# Fitting a nanobody to an arsenate reductase family protein

The target is a gammaproteobacterial protein, or a domain of one, from the family of arsenate reductases and their relatives.

Target sequence: MANTSTPPVLYGIKNCDTVKKARKWLDANNIEYVFHDFRSDGLHANQLKKWFSQADITTVVNKRSTTWKQLDHADQQALEAGHGQAIIMANPTLIKRPVLELNGEVTFGFKPEHYQTIFDQ

The binder is a nanobody with this starting sequence: EVQLLESGGGEVQPGGSLRLSCAASGFTLSDYYMSWYRQAPGKQREWVSTILFIGSTGYAESVKGRFTISRDNAKNTLYLQMSSLRAEDTAVYYCARDDRNYDGLRFYRTLDVWGQGTLVTVKP

Predicted complex (target, then binder):
């Protein structure tokens, strides 16, 4: 604890409005971070495994997305039952964006008041 | 056995360049976030740079534009290319692994493996 902090890591899609808002908030608060664009660079399976160790797959998925609406019924049911990691790997735009990794915890989505609470800790 | 071994440190004049290497053994380097940290005499260890396991990079503001993190997956080796070096860059530089393979309930262990460090001295 006494000697080292790690930078936050922010995942998303660079042109997504919510991701832009999160990055603007981090910049305005002078927070150094690493950014990863899902669209350019994809996802690693170990990444999803770690995220799902902290969050239910059904809370990670953005059901308002065009990607969700285009899935067949069987895939939607698998995701709602918590069995859809492979489906998310093939369709990363299903993920609620942005994803913030900080201090071993993962947060999905962006609200300024929530980020303020996280970074005040 | 998992090990990291830094090399490439030394003395350099202001404005000079060095390339640090960090040889990894016992694991596949590209499966992990990998970072460089540094510690100047009498100061706390500070973050320098991170490469994510699929290639995105980030840098501390104090080194942005002067340092480049990279890796060679065939050699399982992490690099830090340092240029435009300044006296305030004098420090012991460490590479570190950020553990993503965790026991399934918590994602909070970050820097679980460290090298021994390599000294960079930028002469006044």
């Amino acid at each position: 604890m006494a000697n080292t902090s790690t930078p936050p890591v922010l995942y998303g899609i660079k042109n997504c409005d919510t991701v832009k808002k999160a990055r603007k908030w981090l910049d305005a608060n002078n927070i150094e971070y690493v950014f990863h664009d899902f669209r350019s660079d994809g996802l690693h399976a170990n990444q999803l495994k770690k995220w799902f160790s902290q969050a239910d797959i059904t809370t990670v998925v953005n059901k308002r997305s065009t990607t969700w609406k285009q899935l067949d019924h069987a895939d939607q049911q698998a995701l709602e039952a918590g069995h859809g990691q492979a489906i998310i790997m093939a369709n990363p735009t299903l993920i609620k964006r942005p994803v913030l990794e900080l201090n071993g915890e993962v947060t999905f989505g962006f609200k300024p008041e929530h980020y303020q609470t996280i970074f005040d800790q | 056995e998992v090990q990291l071994l830094e090399s490439g440190g030394g003395e350099v004049q202001p404005g000079g360049s060095l390339r640090l290497s960090c040889a990894a053994s016992g694991f596949t380097l590209s499966d992990y976030y990998m970072s460089w940290y540094r510690q100047a005499p009498g100061k706390q260890r500070e973050w320098v740079s991170t490469i994510l396991f699929i290639g995105s990079t980030g840098y501390a503001e104090s080194v942005k534009g002067r340092f480049t993190i990279s890796r060679d997956n065939a050699k399982n080796t992490l690099y830090l290319q340092m240029s435009s070096l300044r006296a305030e860059d004098t420090a012991v530089y460490y590479c570190a692994r950020d553990d993503r393979n965790y026991d399934g309930l918590r994602f909070y262990r970050t820097l679980d493996v460290w090298g021994q460090g390599t000294l960079v001295t930028v002469k006044p």

Numbering runs sequentially along each chain and follows no antibody scheme. The site takes in the target's N-terminal loop (T4 to P7), a strand surface around V9, Y11, V34 and H36, the loop and helical stretch from D41 to Q54, and an acidic edge at E101 and E105.

None of these binders has been made or tested, so all structures and binding effects are predictions. Each mutant is built on the template, the best design so far, and its mutations are kept only if it replaces that template.

## The CDR3 loop and the CDR2 patch

Q: The binder's D99, in CDR3, only grazes target K50. Is D99Y expected to enhance or reduce affinity?

A: It is expected to reduce it greatly. The mutant has no reliable modelled position on the target, so its contacts are unknown. The aspartate may complement the lysine's charge or help shape CDR3 in a way that a bulky, neutral ring cannot.

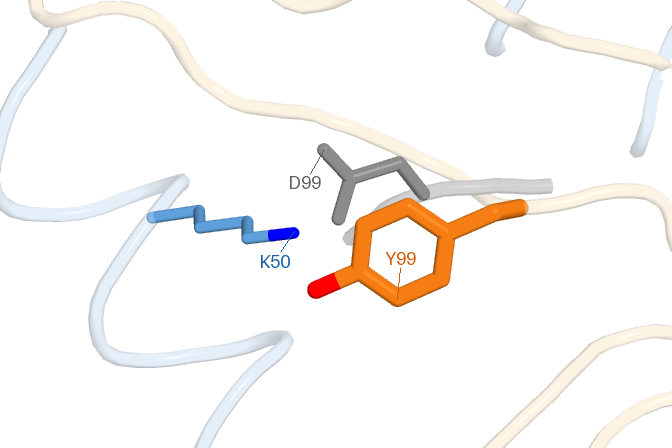
D99Y beside target K50, with the old side chain gray, the new one orange and the target's residues blue, as in all close-ups. Each close-up shows one of several predicted models, with close polar atoms joined by dashes; the text counts only contacts that most of the models share.

Q: The binder's T50, in CDR2, rests against target V34, and its L111, in CDR3, against target T4 and T6. In the model, do T50L and L111F tighten or loosen the complex?

A: They loosen the modelled complex severely, leaving no dependable arrangement. Both add bulk at existing contacts, so crowding is plausible, but either could be responsible.

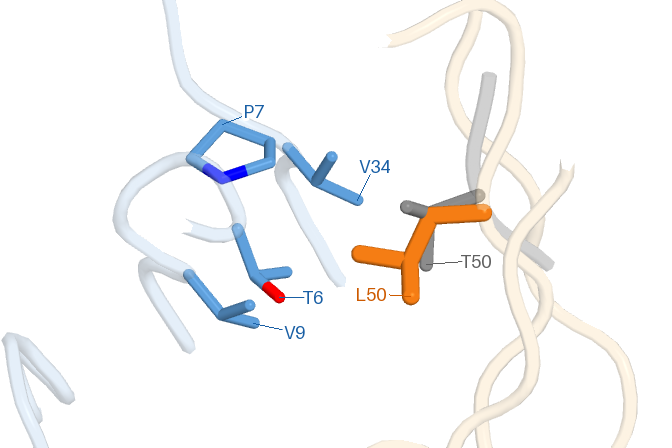
T50L with target T6, P7, V9 and V34.

Q: The binder's I54, in CDR2, nestles among target H36, D41, G42, L43 and H44. Does I54V represent an improvement in predicted binding?

A: No, a large regression is predicted, and the nanobody's placement becomes uncertain. Valine is just one carbon smaller, which suggests that this patch needs the full reach of isoleucine.

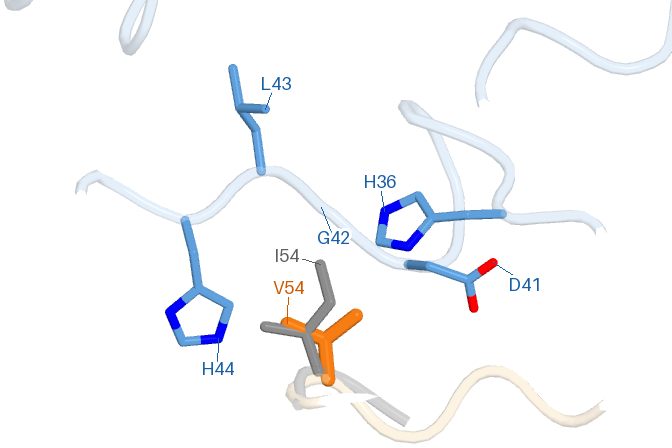
I54V among target H36, D41, G42, L43 and H44.

Q: In the binder's CDR3, R100 forms a salt bridge with target E101 and a backbone hydrogen bond to target K50, while Y108 brushes target N103. Is it true that R100T with Y108H would impair recognition?

A: Not true; recognition is predicted to improve, and this mutant becomes the template. T100 only skims target K50, H108 has no stable partner, and binder S56 loses its hydrogen bond to target D41. These contacts do not explain the gain. Removing a positive charge near the target's lysine might help, but neither mutation is tried alone.

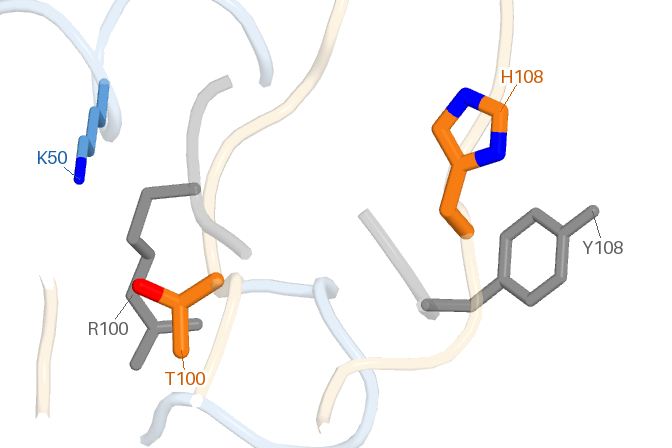
R100T and Y108H with target K50, the old binder laid onto the new pose.

Q: The binder's R109, in CDR3, makes no lasting contact with the target in this template. Is predicted binding lost with R109D?

A: Yes, predicted binding declines steeply, and no trustworthy complex emerges. With no direct contact to lose, the cause is unclear. The charge reversal may alter how CDR3 sits, depending on the residues around it.

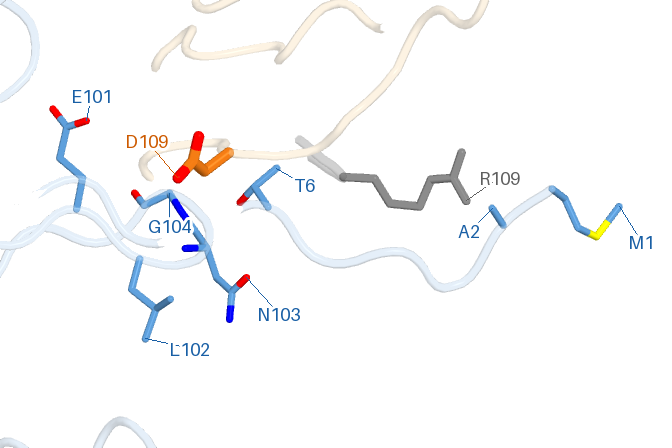
R109D laid onto the earlier design's pose, with target residues including T6, E101, N103 and G104.

## The strand surface and its flanks

Q: The binder's L52, in CDR2, lies across target V9, V34 and H36. Is L52F expected to raise or lower affinity?

A: It is expected to lower it sharply, and the model cannot settle on a placement. Phenylalanine is also hydrophobic, so the likely problem is shape: a broad, rigid ring may not fit where branched leucine does.

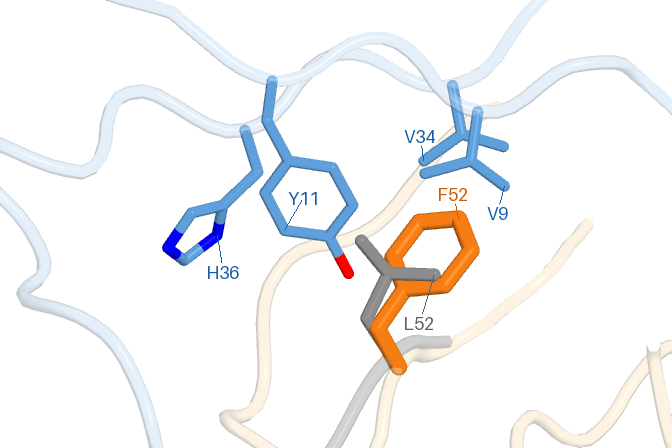
L52F laid onto the earlier design's pose, with target V9, Y11, V34 and H36.

Q: In the binder's CDR3, F107 leans on target Q54, G104 and E105, and L111 on target T4 and T6. Do F107Y and L111P tighten or loosen the computed complex?

A: They loosen the computed complex. Y107 lies against target K50 and G104, and P111 keeps target T6 but gives up T4. Binder S56 regains its hydrogen bond to target D41, while binder Y37 loses its bond to the backbone of target S5. Compact, rigid proline may hold the N-terminal loop less well, although the tyrosine could also contribute.

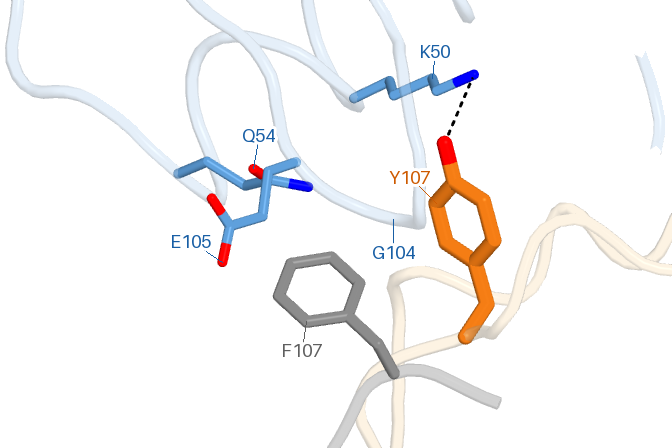
F107Y with target K50, Q54, G104 and E105.

Q: The binder's I54 contacts target H36 and G42 to H44, its N101 grazes target K50, and its F107 meets target Q54, G104 and E105. Does combining I54H, N101Y and F107K improve predicted binding?

A: No, the prediction is a major regression, with no credible binding geometry. Histidine brings a polar ring to a position already sensitive to valine, and lysine trades an aromatic surface for a charge. Either could hurt, as could the added bulk at 101.

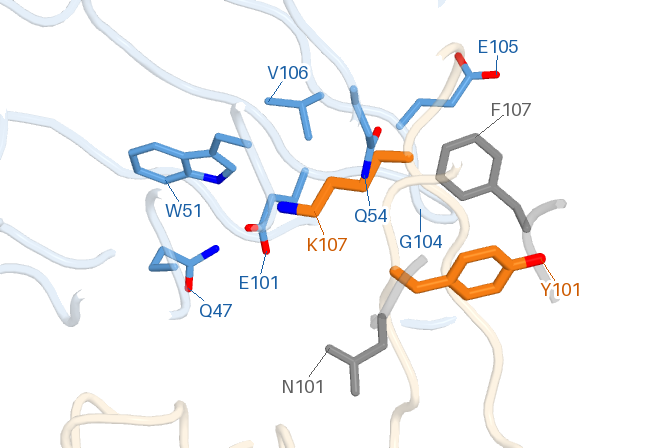
F107K and N101Y laid onto the earlier design's pose, with target residues including Q47, W51, Q54 and E105.

Q: The binder's L52 covers target V9, V34 and H36, its N101 lightly meets target K50, and its L111 sits against target T4 and T6. L52W, N101D and L111Y together would impair recognition: true?

A: True, predicted recognition is badly impaired, and the new contacts cannot be read reliably. Tryptophan plausibly crowds the strands, as phenylalanine seems to, though its effect cannot be separated from the others.

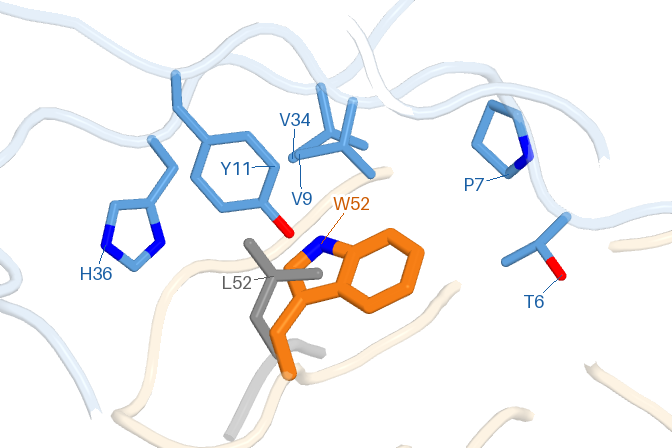
L52W with target T6, P7, V9, Y11, V34 and H36.

## Around the target's histidines and K50

Q: The binder's S56, in CDR2, touches and hydrogen-bonds to target H36. Its D31, in CDR1, has no regular partner, and its D98, in CDR3, just reaches target T6. Is modelled binding lost with D31L, S56I and D98E?

A: Yes, modelled binding falls heavily, and the complex is poorly defined. Isoleucine has no hydroxyl to offer the histidine, which is one possible cause among the three mutations.

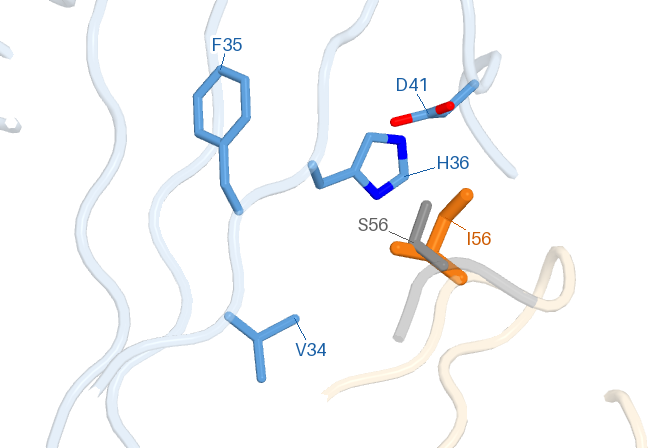
S56I with target V34, F35, H36 and D41.

Q: The binder's F53, in CDR2, rests on target Q47. Is F53Y expected to strengthen or weaken affinity?

A: It is expected to strengthen it, and F53Y joins R100T and Y108H in the template. Y53 contacts target H44 as well as Q47, and binder F107 picks up target S53. Tyrosine keeps the ring and adds a hydroxyl, which probably suits this polar stretch.

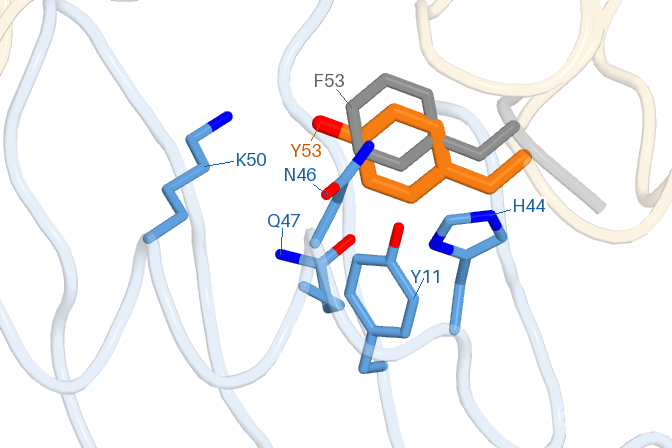
F53Y with target Y11, H44, N46, Q47 and K50.

Q: In this template, the binder's R109 hydrogen-bonds to the backbone of target P7 and lies near the like charge of target K50. Does R109D now tighten or loosen the modelled complex?

A: It loosens the modelled complex greatly. D109 does form a salt bridge with target K50, and it touches target G104 and hydrogen-bonds to its backbone. However, binder R106 loses its salt bridge with target E105. An attractive local pairing may therefore come at a cost to the rest of the loop.

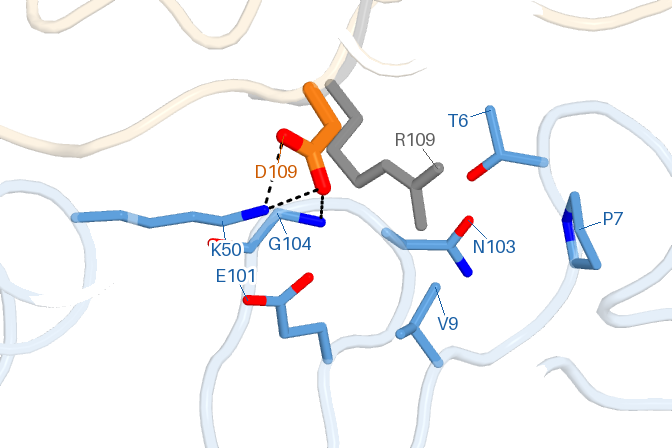
R109D with target residues including P7, K50, E101 and G104.

Q: The binder's D31 brushes target H44 and N46, and its T50 sits against target V34. Do D31Y and T50V represent a predicted improvement in binding?

A: No, they bring a large predicted regression and an uncertain orientation. Valine is about the size of threonine, so the hydroxyl at 50 may matter, since leucine lacks it too. The new tyrosine could equally be the cause.

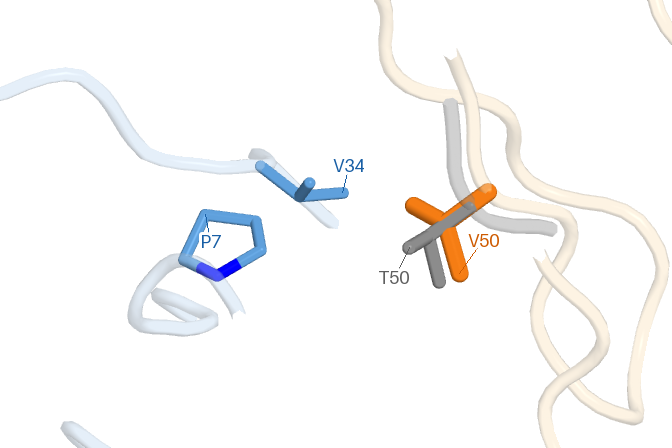
T50V with target P7 and V34.

## From the strands to the N-terminal loop

Q: The binder's L52 now touches target V9, Y11, V34 and H36, its I54 meets target H36 and G42 to H44, and its D98 skims target T6. Is it true that L52F, I54V and D98Y would impair recognition?

A: True, severe impairment is predicted, with no convincing fit. L52F and I54V each fare badly alone on earlier templates. Enlarging one side chain while trimming its neighbour does not appear to compensate, at least alongside D98Y.

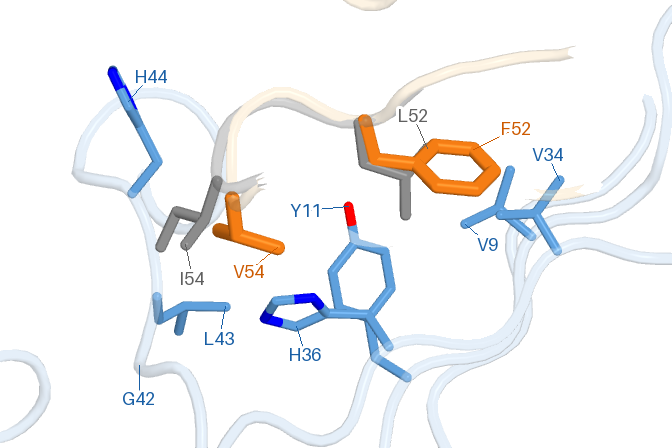
I54V and L52F laid onto the earlier design's pose, with target residues including V9, V34, H36 and H44.

Q: The binder's L111 lies against target T4 and T6. Is computed binding lost with L111S?

A: Yes, computed binding declines. S111 keeps only a faint contact with target T6. Elsewhere, binder R109 gains contact with target N103, and binder T100 no longer rests against target K50. Serine is probably too short and polar to cover the threonines as leucine does.

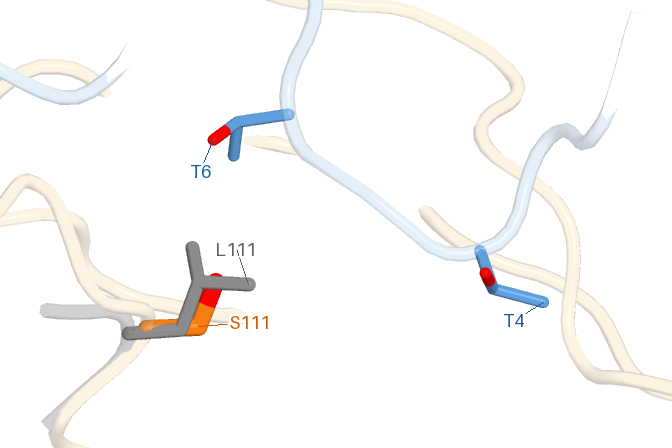
L111S with target T4 and T6.

Q: In the binder's CDR3, D98 grazes target T6, R109 hydrogen-bonds to the backbone of target P7 and lies near target K50, and T110 has no persistent contact. Are D98Q, R109D and T110Y together expected to enhance or reduce affinity?

A: They are expected to enhance it, and all three enter the template. Q98 settles against target T6, D109 forms a salt bridge with target K50 and touches G104, and Y110 finds no regular partner. Since R109D alone fares far worse on the same template, D98Q, T110Y or both must make the difference. They may let CDR3 reach the lysine without disturbing its other contacts.

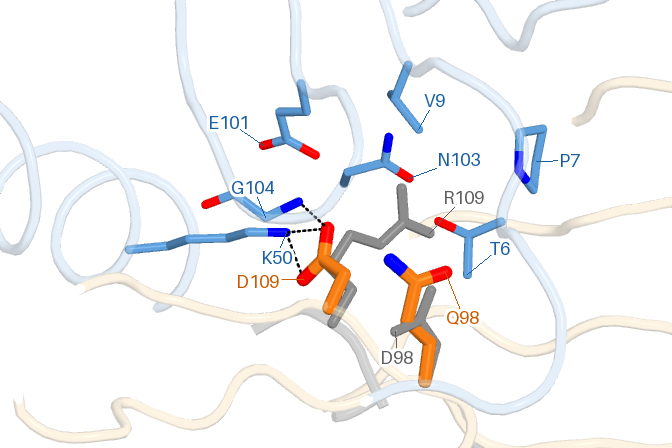
R109D and D98Q with target residues including T6, P7, K50 and G104.

## The whole interface

The best design carries F53Y, D98Q, R100T, Y108H, R109D and T110Y. It is predicted to bind far better than the starting nanobody, and its interface is modelled with confidence.

Final sequence: EVQLLESGGGEVQPGGSLRLSCAASGFTLSDYYMSWYRQAPGKQREWVSTILYIGSTGYAESVKGRFTISRDNAKNTLYLQMSSLRAEDTAVYYCARQDTNYDGLRFHDYLDVWGQGTLVTVKP

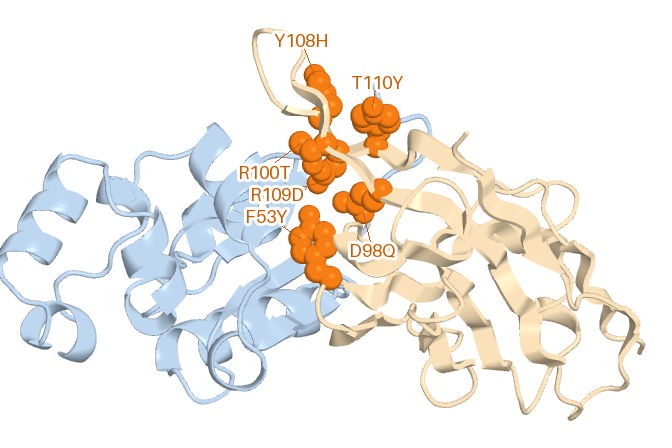
The final complex, with the target pale blue, the binder pale orange and the side chains that differ from the start as orange spheres.

The predictions favor closely fitting aliphatic side chains in the binder's CDR2: L52 over the target's strands and I54 between target H36 and H44. Beside them, tyrosine at 53 suits the target's polar H44, N46 and Q47. The small hydroxyl residues T50 and S56 also seem worth keeping, though they are changed only in combination.

Several binder residues that are never mutated support the modelled interface. Y33 hydrogen-bonds to target Y11, Q47 and E101. In the framework, W47 covers target P7, E32 and V34, while Y37 and W114 meet target T4.

In CDR3, the predictions favor keeping D99 and placing leucine at 111 against the target's N-terminal threonines. The best design also sets aromatic F107 against target S53 and Q54, and pairs R106 with target E105 and D109 with target K50. Aspartate at 109 is favored only in the company of Q98 and Y110.

The predictions argue against an aromatic ring at binder position 52, a shorter side chain at 54, a small polar residue at 111, tyrosine at 99 and an isolated charge reversal at 109.